# A nanobody at the surface of a UPF0235 protein

Our target was the UPF0235 protein ENN21_09055, from unclassified Spirochaetota: MLPVYRCRPMNNMIMVDIIVSPKSSRQGVRLDDSGRIKVYLNSPPVDGKANEECLKLLSKTLGVAKTMISIERGASGRKKTLKIFGISREELAERIGKADLKK

Our starting binder was this nanobody: QVQLVESGGGLVQAGGSLRLSCAASGITFIVYSMAWYRQDPGKQRALVARITNGGRTTYDDSVKGRFTISRDNAKNTVHLQMNSLKPEDTAVYYCNAESLIVIKNYWGQGTQVTVSS

In silico complex, binder last:
Amino acid sequence: MLPVYRCRPMNNMIMVDIIVSPKSSRQGVRLDDSGRIKVYLNSPPVDGKANEECLKLLSKTLGVAKTMISIERGASGRKKTLKIFGISREELAERIGKADLKK
Amino acid sequence: QVQLVESGGGLVQAGGSLRLSCAASGITFIVYSMAWYRQDPGKQRALVARITNGGRTTYDDSVKGRFTISRDNAKNTVHLQMNSLKPEDTAVYYCNAESLIVIKNYWGQGTQVTVSS
């Protein structure tokens, strides 16, 4: 029996605010006390290394291809706005909640 | 499907206590800030108490020292302990869930609290 196939909408795009903490001894995705997404990275904030690590970590955490995540604003700062395709806000919340519990 | 279900309202004498409860379903509870709002006839809903996903609390000045908000992330519930009740606390109380990640506000149906002299 073949499963019912459903196409994902091309317009499943969200804008997500995060706070990045580079040069951290622990890598991970967490929620802060106010419910914002905080991303801890090992990389220093130089030559795009922290940004690259951030996108790789989020790709793994959220289960979307890295090419589906881009930095829309804040490439040079700790506060970043990301554009993410292929995931709903509810799915994002589920993945972030699971990642926060694993730490 | 998201539901917020309030309970614990009713009629109580001035100086008494009530404990409001709100059970949440259909959401990833730990990403939400939870709050209690009150509504008087003809007015907008006003914040009474809020508790963040991390447990930080905020209270309206009129209820500080008398009301305590708490949450149980294992049971997906939020509570408002209302002590030393006054007639001016009479209102419909609403449970609210808000997330910066989901960018949605959810509301319960409300529960009536009536404080008699």
């Amino acid at each position: 029996m073949l499963p019912v196939y459903r196409c994902r909408p091309m317009n499943n795009m969200i804008m997500v605010d995060i706070i990045v903490s580079p040069k951290s001894s622990r890598q991970g995705v967490r929620l802060d006390d106010s419910g914002r997404i905080k991303v801890y990275l090992n990389s220093p904030p130089v030559d795009g290394k922290a940004n690259e690590e951030c996108l790789k970590l989020l790709s793994k955490t959220l289960g979307v291809a890295k090419t589906m995540i881009s930095i829309e604003r804040g490439a040079s700062g700790r506060k970043k706005t990301l554009k993410i395709f292929g995931i709903s806000r509810e799915e994002l919340a589920e993945r972030i909640g699971k990642a926060d519990l694993k730490k | 499907q998201v539901q917020l279900v309030e309970s614990g309202g009713g009629l109580v004498q001035a100086g008494g206590s009530l404990r409001l409860s709100c059970a949440a379903s259909g959401i990833t509870f730990i990403v939400y800030s939870m709050a209690w709002y009150r509504q008087d006839p003809g007015k907008q809903r006003a914040l009474v108490a809020r508790i963040t996903n991390g447990g930080r609390t905020t209270y309206d000045d009129s209820v500080k020292g008398r009301f305590t908000i708490s949450r149980d992330n294992a049971k997906n519930t939020v509570h408002l302990q209302m002590n030393s009740l006054k007639p001016e606390d009479t209102a419909v109380y609403y449970c609210n869930a808000e997330s910066l990640i989901v960018i949605k506000n959810y509301w319960g149906q409300g529960t009536q609290v009536t404080v008699s002299s």

Let's look at the site. On one side, the target offered L31, I37 and an acidic turn around D32 and D33. On the other lay a helical stretch from R89 to L101, mixing hydrophobic L92, A93 and I96 with acidic E90, E94 and D100.

Every structure and every change in binding here was predicted by computation, and none was confirmed by measurement. Numbering runs sequentially along each chain, without an antibody scheme. Each candidate was built on and compared with the best design so far, which I'll call the reference. Mutations always belong to the binder.

## CDR2 and the acidic turn

We begin with T52K+G54N, which ranked worse than the start. In CDR2, T52 and the backbone of G54 had hydrogen-bonded to the backbone of target D33. N54 still bonded to D33, but K52 only grazed it. Binder N53 also lost its bond to target G35, and binder K104 its salt bridge to target E90. A positive charge near an aspartate did not guarantee an ion pair.

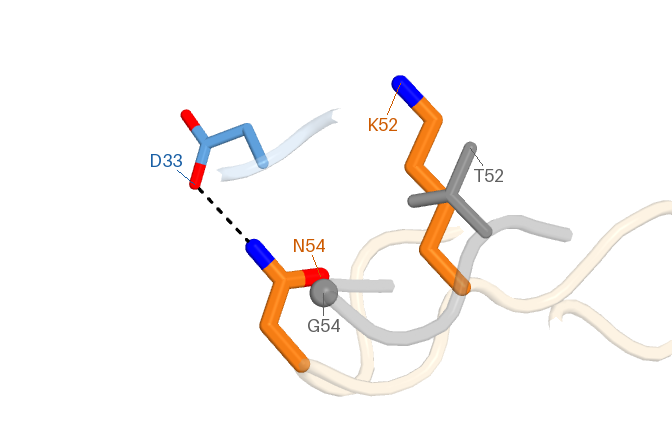
T52K+G54N beside target D33, with old side chains in gray, new ones in orange and target residues in blue. Dashes in these pictures mark polar contacts in a single prediction; the text counts only contacts that most of the models share.

With T28N+N53M, the modelled interaction got much weaker. Position 28, in CDR1, made only marginal contact before and after. Binder N53 had hydrogen-bonded to the backbone of target D32 and G35, whereas methionine rested against L31 and G35. The binder's G54 backbone bond and K104 salt bridge disappeared too. Hydrophobic contact may have been a poor substitute for hydrogen bonding at this turn, although N53M was not tested alone.

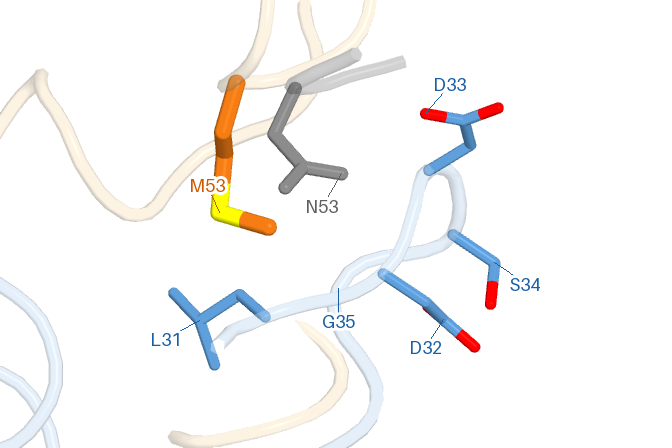
N53M beside target residues L31 through G35.

## The hydrophobic patch and its borders

Next came I101T+K104R, in CDR3, and it ranked far worse. Binder I101 had lain against target I37 and A93, its backbone bonded to R89, while binder K104 paired with target E90. The candidate could not be placed reliably, leaving no new contacts to read. Since arginine kept the charge, I'd suspect the small, polar threonine in hydrophobic surroundings, but that is an inference.

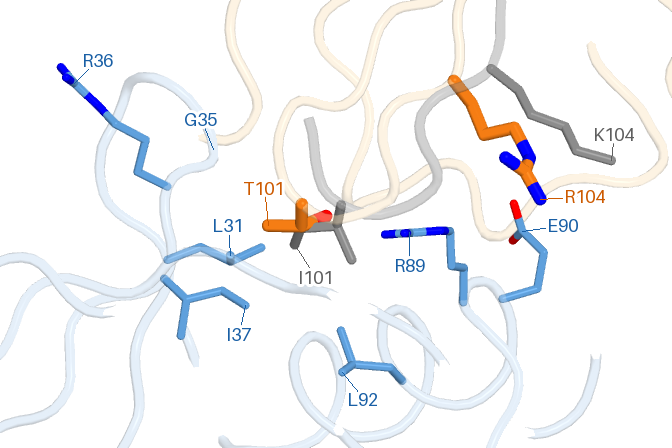
I101T+K104R with target L31, G35, R36, I37, R89, E90 and L92.

R56S+Y106R also ranked far below the reference. It removed the arginine in CDR2 that formed a salt bridge with target D33, and replaced a CDR3 tyrosine that had no consistent target contact. No dependable binding arrangement emerged, so the contacts could not tell us which mutation mattered.

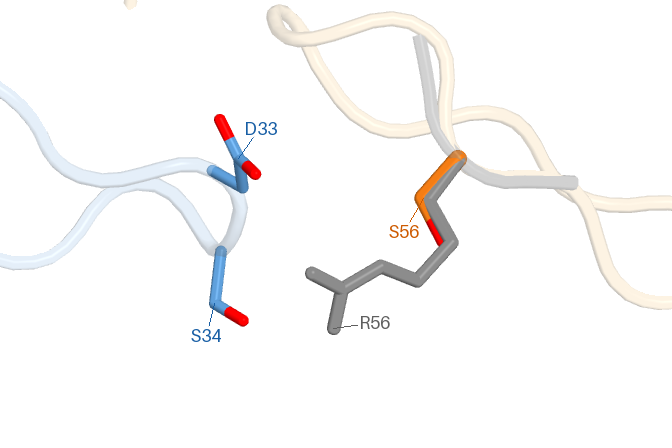
R56S near target D33 and S34, with the candidate laid onto the reference's pose.

For I101F+I103W, the predicted interaction weakened sharply. The binder's isoleucines had fitted against the target, I101 at I37 and A93, and I103 along R89. With aromatic rings in their place, the nanobody's position became uncertain. Both replacements were hydrophobic, so excess bulk or unsuitable shape was a plausible cause.

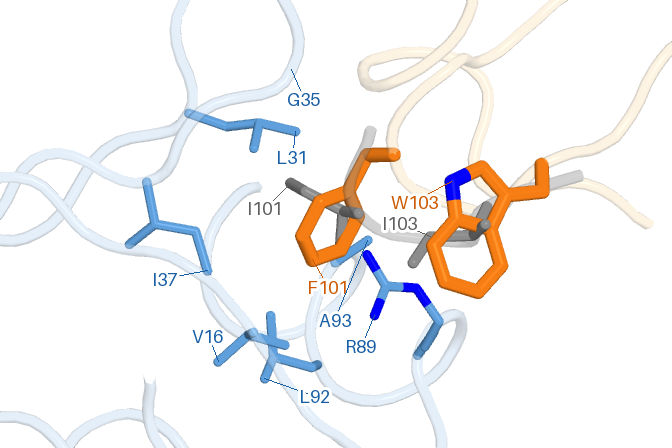
I101F+I103W among target residues including L31, I37, R89, L92 and A93.

## Between the turn and the helix

The candidate I30P+G54Y ranked worse. In CDR1, I30 had covered target G97 and L101, while proline merely brushed target L31. Y54 reached widely, lying against target L31 through D33 and hydrogen-bonding to D100 and the L31 backbone. Binder V31 gained contact with L31, but K104 lost its salt bridge. The tyrosine's new contacts apparently could not offset the losses along the helix.

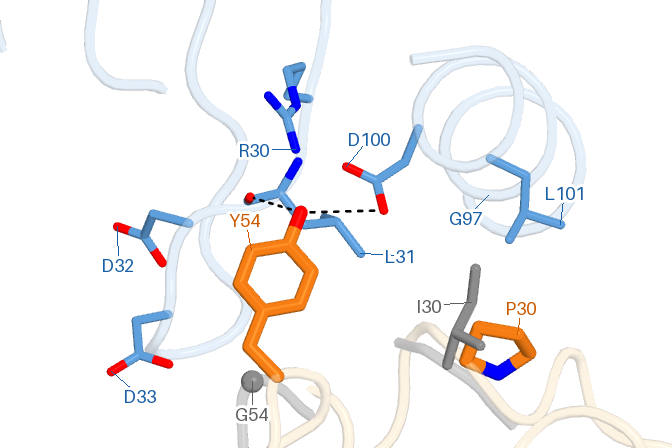
I30P+G54Y with target R30 through D33, G97, D100 and L101.

T52V+Y106N made the modelled interaction far weaker. Valine has roughly threonine's shape but lacks its hydroxyl, so it may have sacrificed the bond from binder T52 to the backbone of target D33. Binder Y106, though without a steady contact, might have supported CDR3. The predicted complex was too uncertain to check either idea.

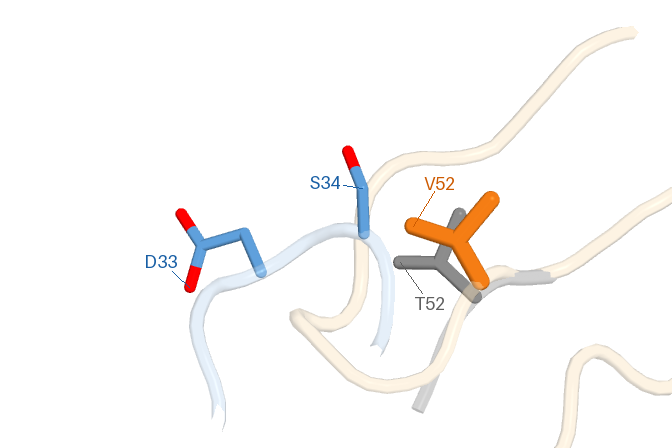
T52V near target D33 and S34, with the candidate superimposed on the reference's pose.

Then came G54R+I103Q, which ranked better and became the reference. Where glycine had bonded to the backbone of target D33, R54 lay against that residue, hydrogen-bonded to the L31 backbone and formed a salt bridge with D100. Its length and charge seemed to suit this gap, despite the nearby positive charge of target R30. In CDR3, Q103 kept the packing against target R89 and added a hydrogen bond. Binder T52 also gained a bond to D33, and V31 contact with L31. Either mutation, or both, could have brought the gain.

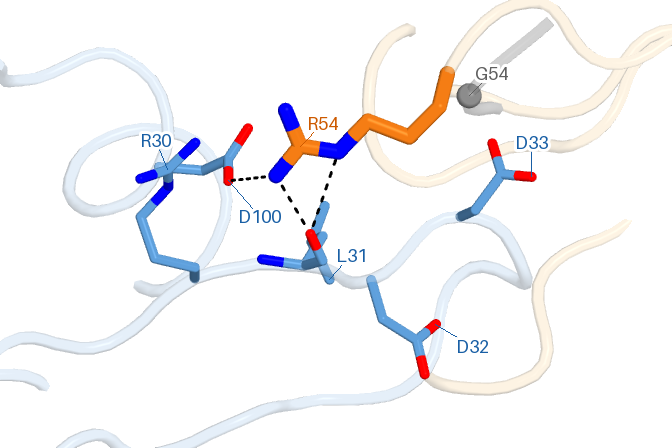
G54R with target R30, L31, D32, D33 and D100.

## Around target L31 and D33

On that background, V31T+I101L ranked worse. In CDR1, threonine touched target L31 and A93 just as valine had. In CDR3, leucine kept target I37, L92 and A93 and the backbone bond to R89, but exchanged I96 for L31. A hydroxyl against nonpolar neighbours might have been costly, though such similar contacts explained little.

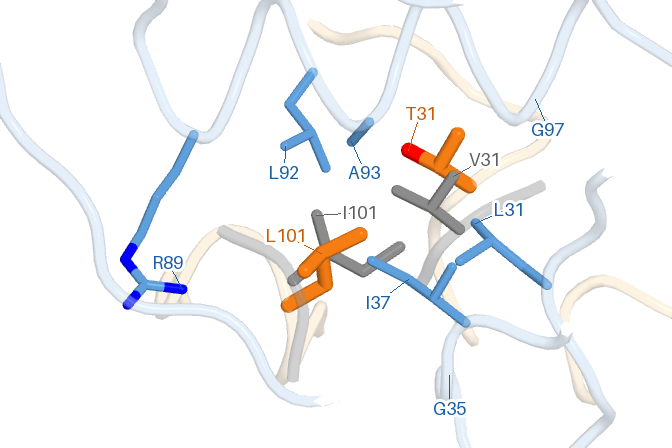
V31T+I101L among target residues including L31, I37, L92 and A93.

The modelled interaction got weaker with N53K+G55S, both in CDR2. K53 kept the bond to the backbone of target D32 and gained a salt bridge with D33, but gave up the bond to G35. Serine lost glycine's faint touch on D33. Elsewhere, binder T28 gained hydrogen bonding to target E90, while binder I101 left target A93. Perhaps the compact asparagine fitted the turn better than a long side chain did.

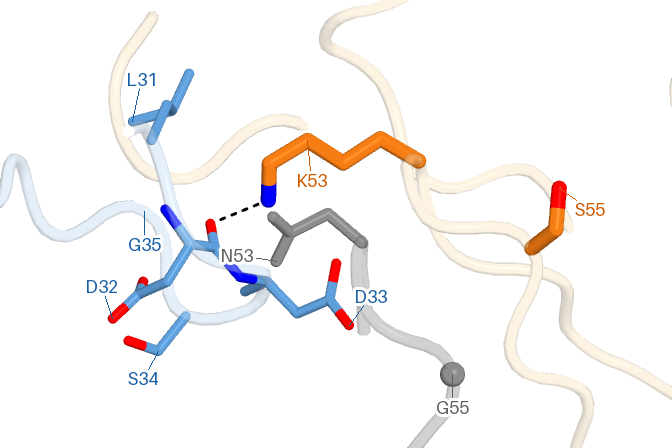
N53K+G55S beside target residues L31 through G35.

T52V+R54L ranked far worse. In the reference, binder T52 hydrogen-bonded to target D33, and R54 linked the target's L31 backbone with D100. Neither replacement side chain could make such polar interactions, which may be why the candidate found no convincing placement.

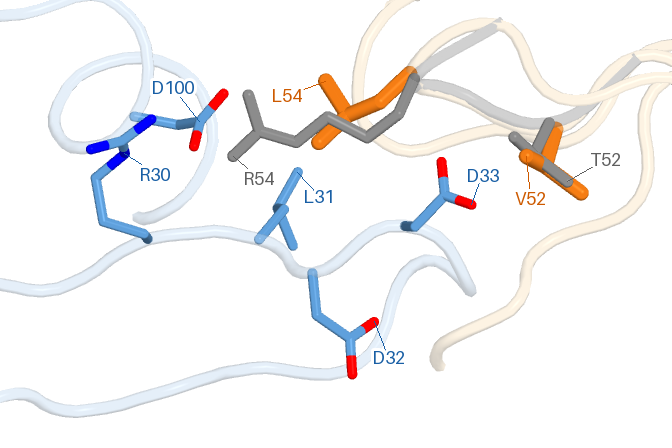
T52V+R54L laid onto the reference's pose, with target R30 through D33 and D100.

## The acidic edge of the helix

With R56W+V102I, the predicted interaction became much weaker. W56 still touched and hydrogen-bonded to target D33, without the salt bridge. I102 retained valine's contact with target E90 and also reached A93. Around them, binder T52 lost a bond to D33, N53 its bond to D32, and I101 its contact with L92. The bulkier residues may have nudged their neighbours out of place.

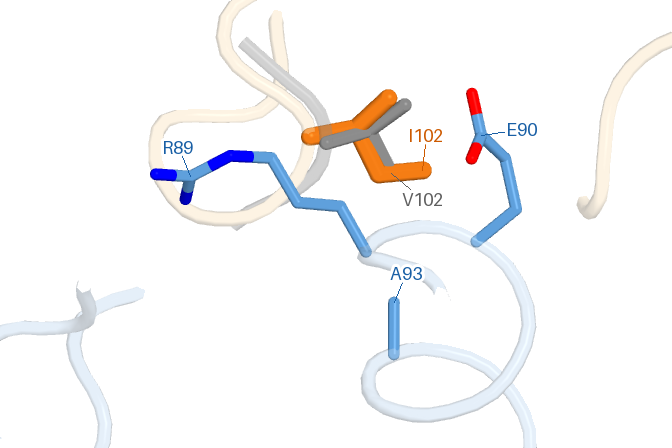
V102I beside target R89, E90 and A93.

Our next candidate, T28N+V102R, ranked far worse. Binder T28 had rested against target E94, and V102 against target E90. Arginine near a glutamate might sound attractive, yet no trustworthy complex was predicted. Position 102 may have had little spare room, although T28N had now appeared in two poorly ranked candidates and could have shared the blame.

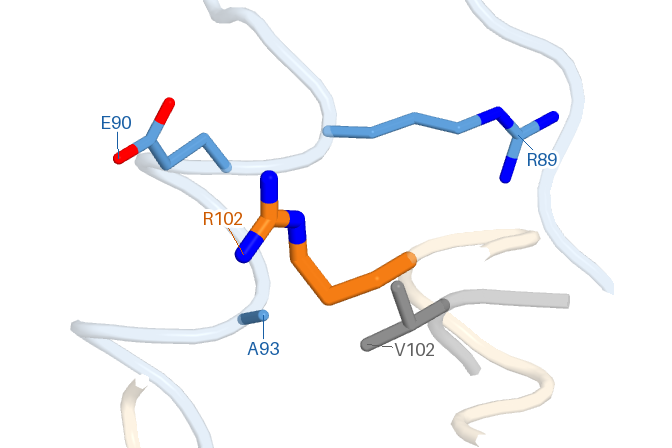
V102R beside target R89, E90 and A93.

T28D+R54Q weakened the modelled interaction greatly. D28 brought a negative charge close to target E94. Q54 lost arginine's salt bridge to target D100, instead touching target R30 and G97 and bonding to the I96 backbone. The nanobody shifted, with binder I30 leaving target G97 and L101, and V31 leaving L31. Charge repulsion and the lost ion pair probably both contributed.

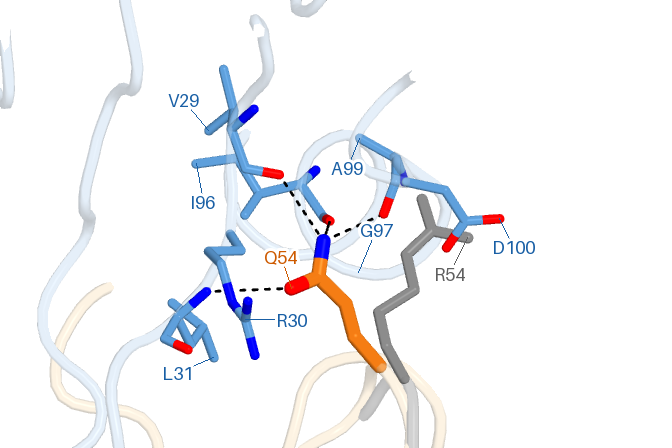
R54Q with target residues including R30, I96, G97 and D100, the old binder laid onto the new pose.

## Along the helix face

Now take I30R+R56S, which ranked better and was carried forward. Binder R30 preserved isoleucine's packing against target G97 and L101, adding a hydrogen bond to the G97 backbone and a salt bridge with D100. Arginine's hydrocarbon stem and charged tip plausibly suited this mixed surface. S56 replaced the salt bridge to target D33 with a hydrogen bond, and binder V31 lost contact with target A93. R56S was therefore tolerable here, suggesting that its earlier result reflected Y106R or the different background.

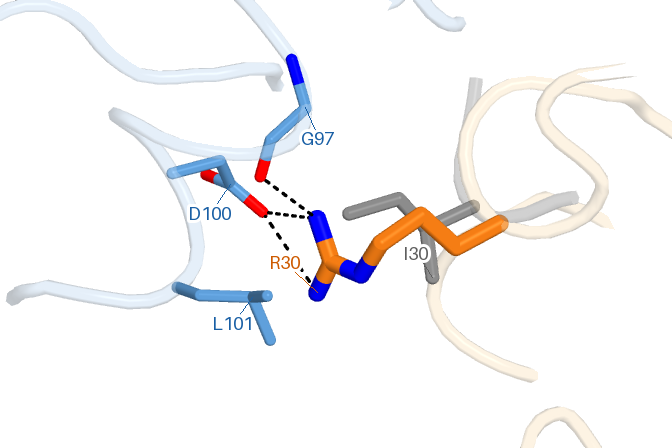
I30R beside target G97, D100 and L101.

With E98Y+I101L, the modelled interaction got stronger, and both CDR3 mutations were kept. Neither residue at position 98 touched the target consistently. Leucine matched isoleucine's contacts with target L31, I37, L92, A93 and I96 and its backbone bond to R89, while binder R30 lost its packing against target G97. These contacts did not explain the gain, and Y98 may have acted indirectly through the loop. Since I101L had ranked worse alongside V31T, we cannot call leucine better in itself.

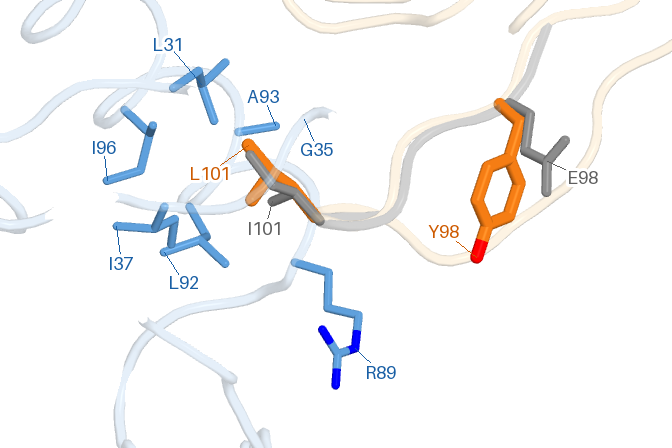
E98Y+I101L with target residues including L31, I37, R89, L92, A93 and I96.

## The interface as a whole

The best design carried I30R+G54R+R56S+E98Y+I101L+I103Q. It ranked far better than the start, with a confidently predicted interface.

Its sequence was: QVQLVESGGGLVQAGGSLRLSCAASGITFRVYSMAWYRQDPGKQRALVARITNRGSTTYDDSVKGRFTISRDNAKNTVHLQMNSLKPEDTAVYYCNAYSLLVQKNYWGQGTQVTVSS

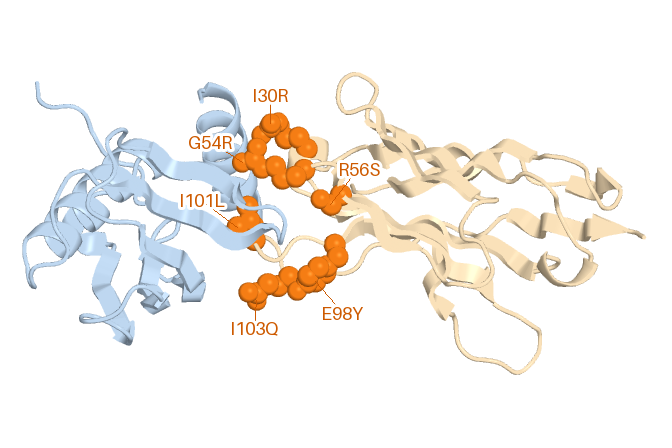
The final complex, with the target pale blue, the binder pale orange and side chains that differ from the start as orange spheres.

So what did this target want? Mutations came in pairs, so preferences at single positions remain inferences. At the hydrophobic patch, the predictions favored leucine or isoleucine at binder position 101, with V31 against target L31. Beside these, they favored a compact V102 and a positive K104 at target E90, and a hydrogen-bonding Q103 along target R89.

Toward target D100, they favored long, positive arginines at binder positions 30 and 54, which also bonded to the target's backbone. At the acidic turn, they favored small polar side chains, the binder's T52 and N53, with serine sufficient at 56.

The predictions argued against candidates with threonine or an aromatic ring at binder position 101, larger residues at 102, long ones at 53, proline at 30, or a negative charge facing target E94. Those that replaced T52 or Y106 also ranked worse. Above all, new contacts were no guarantee of a stronger modelled interaction when the neighbouring hydrogen bonds and packing were lost.